Scientist: The target is sortase from Bacillota: MEDNLKRKGNFDFDSVESISNELVLKAQFKNNDLPIIGGIAIHNVKLSLPIYNGLDNTSLLSGAGTMKPDQQMGKRNYALASHSAKDKTILFSPLEFISLKEKIYVTDLKNIYIYQVSFKEKVDPLRVEVIDDIPNKNMITLVTCGDLAAVTRLIVQGTLIDTVEFKNANQYIHSLFS

The starting minibinder is: NMIINKLEEIQLKIFVAMWMVRQLLLAGNEEYREELEELKEALKEANFKVQALIQKLEEEEAQ

Colleague: All structures and binding changes here are computed predictions, unconfirmed by measurement.

Scientist: Would K6R and M18I in the binder's first helix, with F48Y in its second, mature affinity?

Colleague: Yes, predicted affinity improves. R6 settles against target N57, which lysine only grazed. Branched I18 keeps target L126 and adds V128, while Y48 stays on L126. Fuller packing may help, though no swap is isolated. This candidate becomes the parent, the design that further swaps build on.

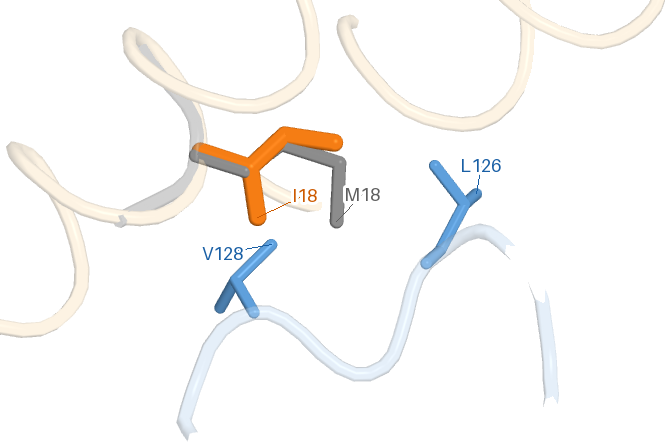
M18I beside target L126 and V128, with the old side chain gray, the new orange and target residues blue. Here and below, any dashes link polar atoms that lie close in one sampled model; the description keeps to bonds found in a majority of the models.

Scientist: Do F15W, V16W and W19V in the first helix weaken or strengthen binding?

Colleague: They greatly weaken predicted binding, leaving no reliable pose. The parent's residues cover target M67, V128 and I131, and W19 hydrogen-bonds to target D132. Redistributing their bulk probably spoils that fit.

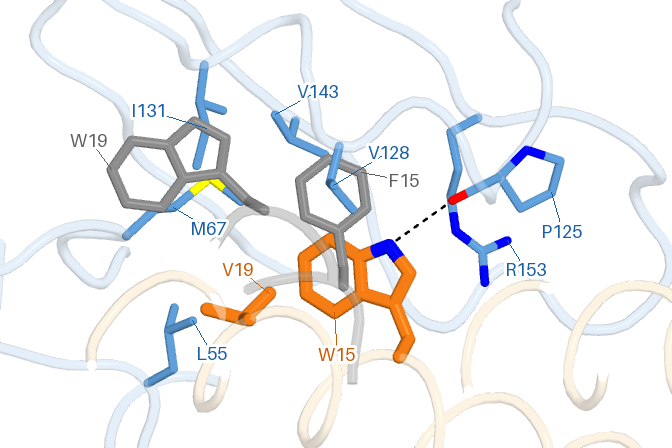
F15W and W19V with target M67, V128 and I131.

Scientist: Is the candidate with F15V alone a better binder than the parent?

Colleague: No, it's predicted to be far poorer. The ring lies against target M67, R127, V128 and I131, whereas valine only skims P125, V128 and R153. It seems too short to fill this largely hydrophobic patch.

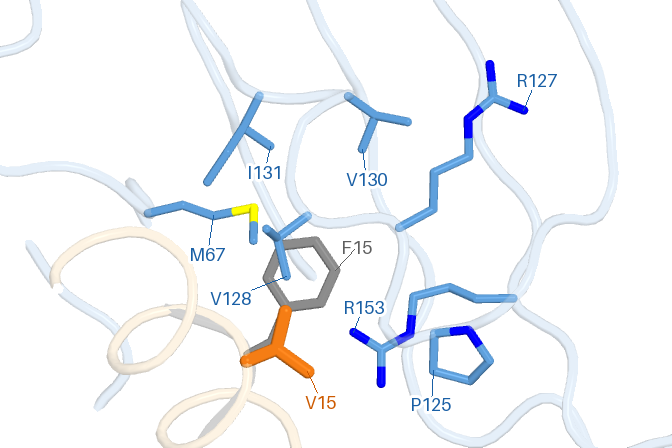
F15V with target M67, R127, V128 and I131.

Scientist: Would L12I, I18L and R22M, all in the first helix, count as affinity-maturing?

Colleague: No, predicted affinity erodes sharply. In the parent, L12 nestles among target L60, A81 and C145, I18 meets L126 and V128, and R22 forms a salt bridge with D132. Methionine cannot keep that bridge, but without a dependable pose the cause stays uncertain.

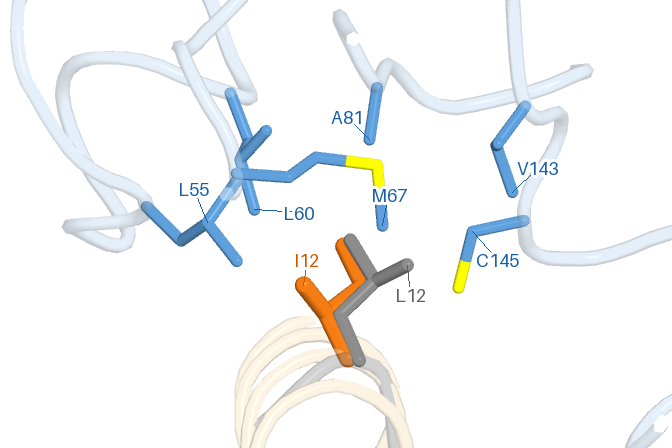
L12I laid onto the parent's pose, near target L60, A81 and C145.

Scientist: Do E9V, I18R and Q23N, along that helix, strengthen or weaken binding?

Colleague: They weaken it greatly in the prediction. V9 still touches target N57 and L60 but loses glutamate's hydrogen bond to the N57 backbone. R18 gives up target V128, and the shorter N23 loses the hydrogen bond to target D132. Any of these losses could contribute.

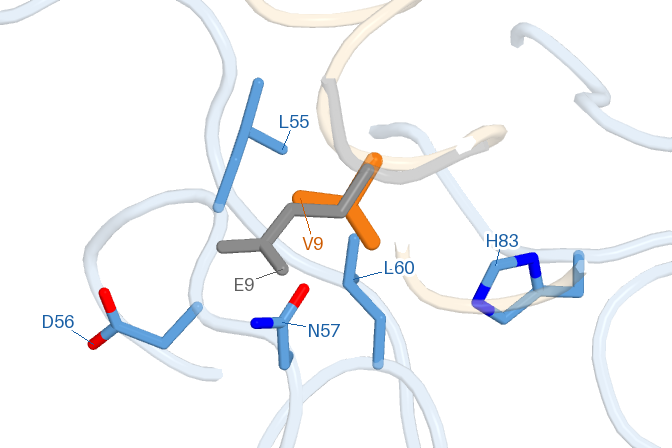
E9V with target D56, N57 and L60.

Scientist: Does the L12M candidate bind better than the parent?

Colleague: No, they're predicted to be on par, so the parent stays. Methionine keeps target A81 and C145 and trades L60 for L55, M67 and V143. A flexible hydrophobic chain apparently suits this pocket about as well as leucine.

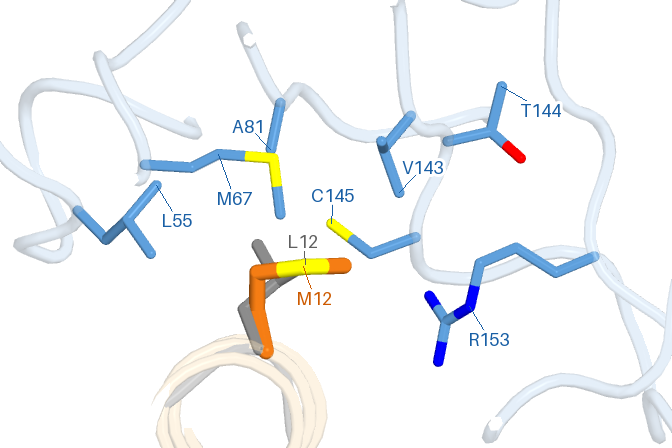
L12M among target L55, M67, A81, V143 and C145.

Scientist: Would the first-helix swaps E8L, E9D and R22K mature affinity?

Colleague: No, computed affinity erodes. L8 cannot keep glutamate's hydrogen bond to target H83, and the shorter D9 loses the one to the target's N57 backbone. K22 preserves the bridge to target D132, so the missing hydrogen bonds are likelier causes.

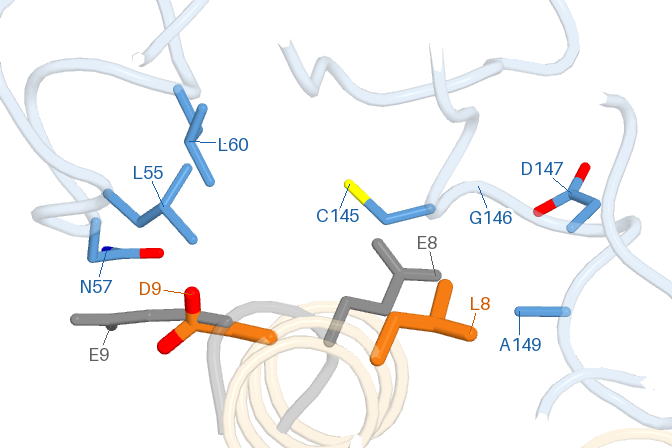
E9D and E8L with target N57, L60 and G146.

Scientist: Is binding weaker or stronger with E9K, V16A and W19I?

Colleague: Much weaker, as modelled, with no trustworthy placement. The swaps reverse the charge beside target N57, shrink the side chain on target M67 and remove the ring that bonds to target D132. Their effects can't be separated.

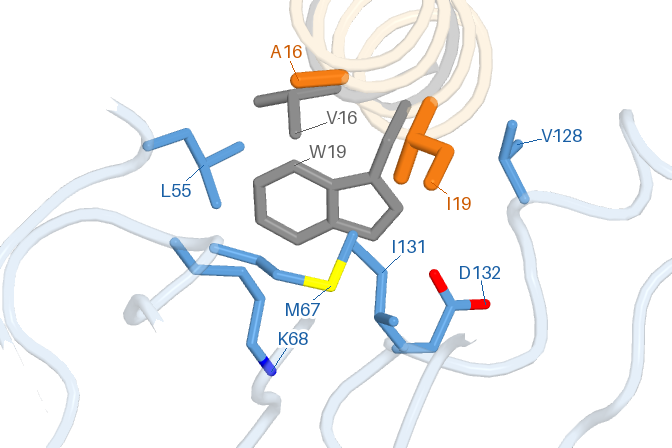
W19I and V16A laid onto the parent's pose, near target M67, I131 and D132.

Scientist: Is the L12F version a better binder?

Colleague: No, it's predicted to be poorer. The ring keeps leucine's partners and adds target S82, T144 and R153, while binder E8 loses target G146. Despite touching more, a rigid ring may fit this pocket awkwardly.

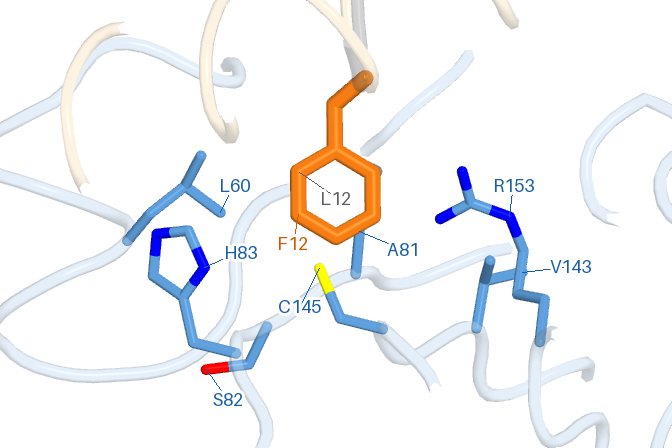
L12F with target L60, A81, S82, C145 and R153.

Scientist: Would N47Y, in the second helix, be an affinity-maturing swap?

Colleague: Yes, predicted affinity rises. Asparagine touches only target L126. Tyrosine spans P125 and L126 in that loop and hydrogen-bonds to target R153 on a strand, so both ring and hydroxyl plausibly help. This candidate is the new parent.

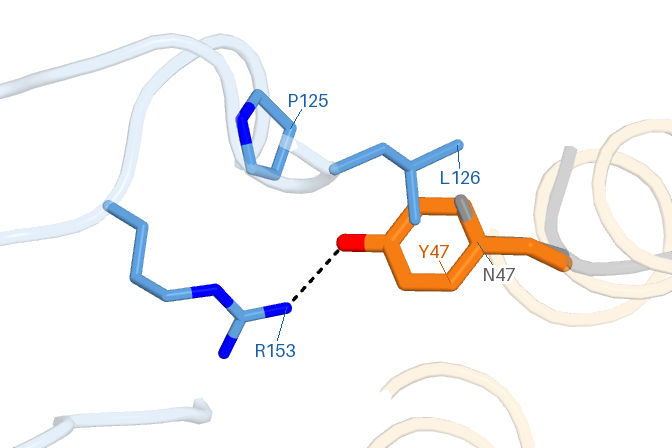
N47Y with target P125, L126 and R153.

Scientist: Do E8N, R22K and Y47F weaken or strengthen binding?

Colleague: They weaken predicted binding severely. F47 keeps the loop contacts but lacks the hydroxyl for target R153. N8 loses the hydrogen bond to target H83, K22 bridges to target E129 instead of D132, and binder Q23 also releases D132. These polar losses may add up.

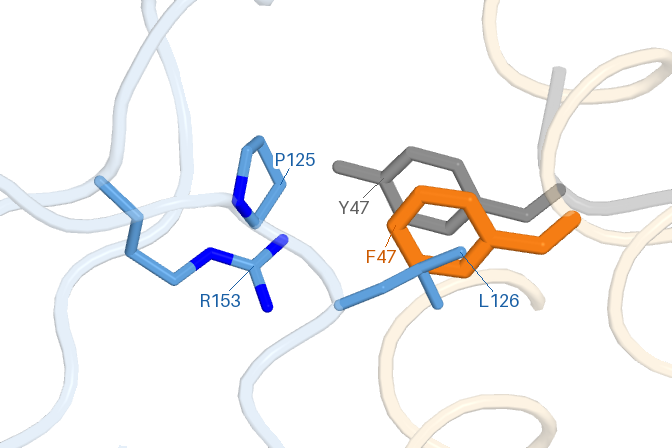
Y47F with target P125, L126 and R153.

Scientist: Is the candidate with K44E, Q55E and E58L, all in the second helix, better than the parent?

Colleague: Yes, it's the better binder by prediction and becomes the parent. Position 44 still rests on target L126, while 55 and 58 still only brush the target around A149. Binder I18 and Q51 actually lose packing with target L126 and A150, respectively, so the contacts don't explain the gain.

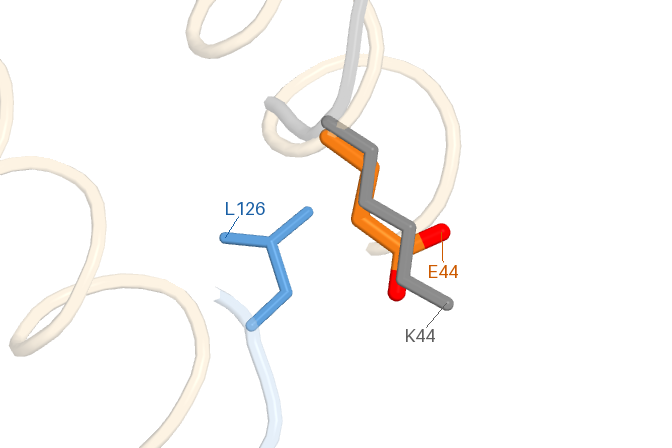
K44E beside target L126.

Scientist: Would E8D, L12D and E55R mature affinity?

Colleague: No, modelled affinity falls. D8 keeps the bond to target H83, and R55 stays peripheral. D12 gains a salt bridge with target R153 but leaves L60 and A81. A charge in that hydrophobic pocket may cost more than the bridge returns.

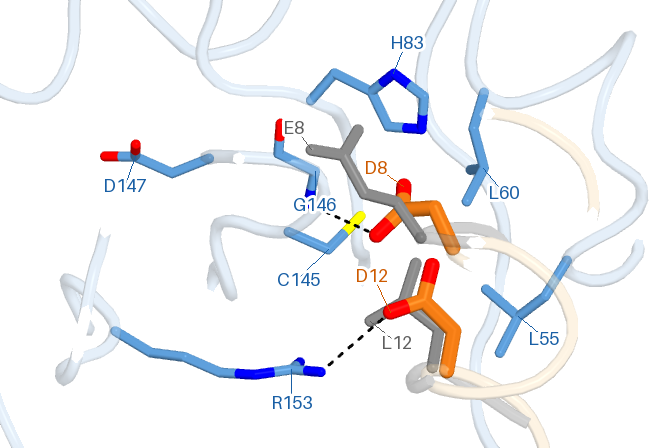
L12D and E8D with target L60, H83, C145 and R153.

Scientist: Do F15Q, Q51N and E55D strengthen binding or weaken it?

Colleague: They're expected to weaken it. Q15 hydrogen-bonds to the backbone of target P125 but gives up the ring's broad packing. That seems the likeliest cost, since binder positions 51 and 55 hardly reach the target before or after.

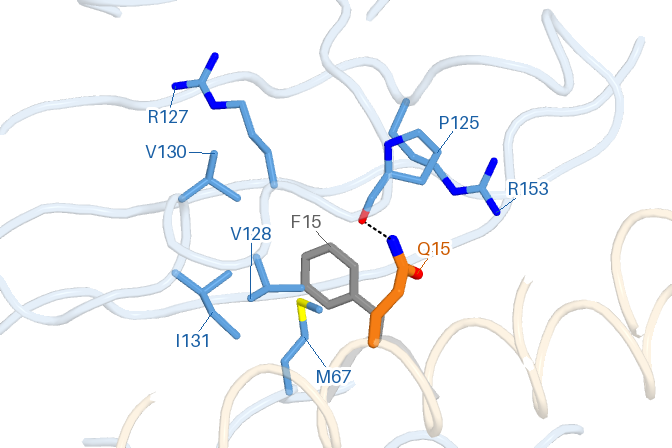
F15Q with target M67, P125, V128 and I131.

Scientist: Do L12M, E44R and E55M make a better binder?

Colleague: No, predicted binding is about level, and the parent stays. Of leucine's target partners, M12 retains only C145. R44 stays on target L126 despite the charge reversal, and M55 remains marginal. Binder F15 and I18 gain target L126, and R22 bridges to target E129, perhaps compensating.

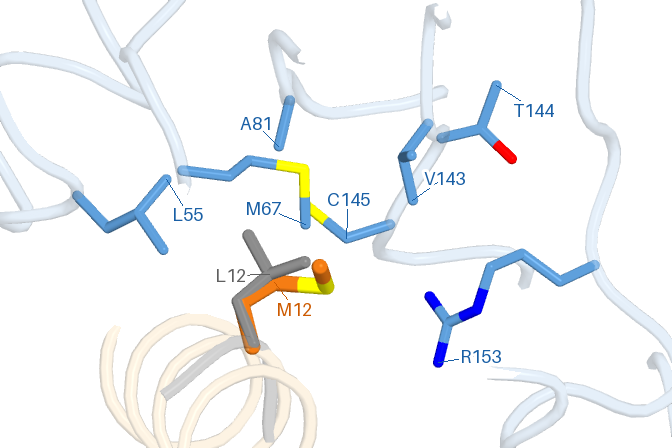
L12M with target A81, V143 and C145.

Scientist: Would W19K alone be considered affinity-maturing?

Colleague: No, predicted affinity drops steeply. Lysine still reaches target V128 and I131 but loses K68 and the hydrogen bond to D132. Binder V16 and Q23 also lose their holds on target M67 and D132, suggesting that the broad tryptophan ring seats this whole stretch of helix.

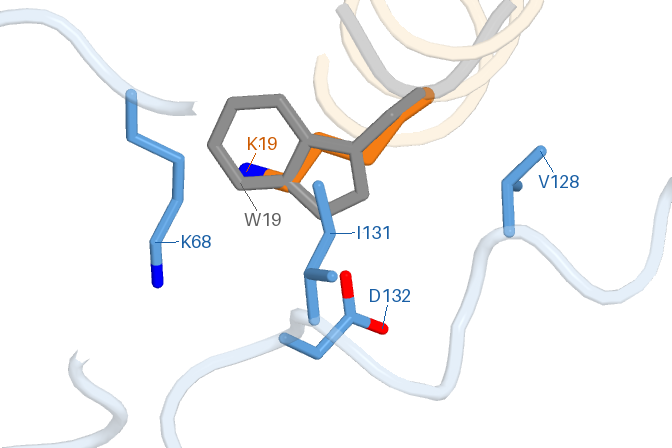
W19K with target K68, V128, I131 and D132.

Scientist: Do Y47N, Y48F and E55Q weaken or strengthen binding?

Colleague: They weaken computed binding. Restoring N47 forfeits target P125 and the bond to R153, F48 no longer holds target L126, and Q55 stays at the edge. New contacts with target A149 and A150 apparently don't make up for the tyrosines.

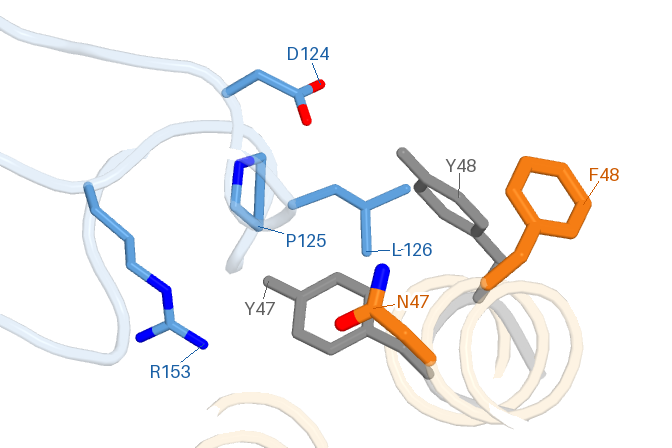
Y47N and Y48F with target P125, L126 and R153.

Scientist: Is the candidate with L12F, F15M and W19R a better binder than the parent?

Colleague: No, it's predicted to be much poorer. F12 trades target C145 for S82 and R153, and M15 keeps only target V128. R19 forms a salt bridge with target D132 but brings positive charge near K68. Lost aromatic packing and repulsion could both contribute.

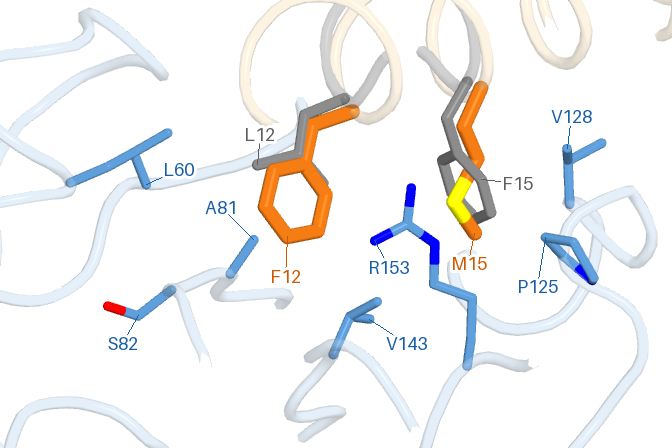
L12F and F15M with target L60, A81, S82, V128 and R153.

Scientist: Which design is best overall?

Colleague: The one carrying K6R, M18I, K44E, N47Y, F48Y, Q55E and E58L, predicted to bind far better than the start, with a confidently modelled interface: NMIINRLEEIQLKIFVAIWMVRQLLLAGNEEYREELEELKEALEEAYYKVQALIEKLLEEEAQ

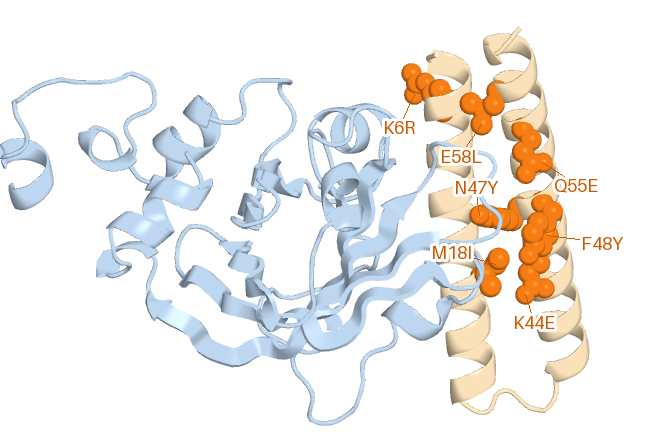
The final complex, with the target pale blue, the binder pale orange and side chains that differ from the start as orange spheres.

Scientist: What does this target want from a binder?

Colleague: The predictions favor a hydrophobic face on the first helix. Position 12 suits leucine or methionine, near target A81 and C145. F15 and W19 supply large aromatic rings over target V128 and I131, with W19 also bonding to D132.

Around that core, they favor polar side chains with enough reach: binder E8 to target H83, E9 to the N57 backbone, and R22 and Q23 to D132, although that evidence comes from grouped swaps. On the second helix, Y47 gives the only gain isolated to one swap, covering target P125 and L126 while bonding to R153. Binder positions 44 and 55 seem more permissive.

They disfavor a ring at binder position 12, and probably a charge there, along with small or polar residues at 15 and positive charges in place of W19. An added contact or salt bridge is no reason to sacrifice the fit of that hydrophobic core.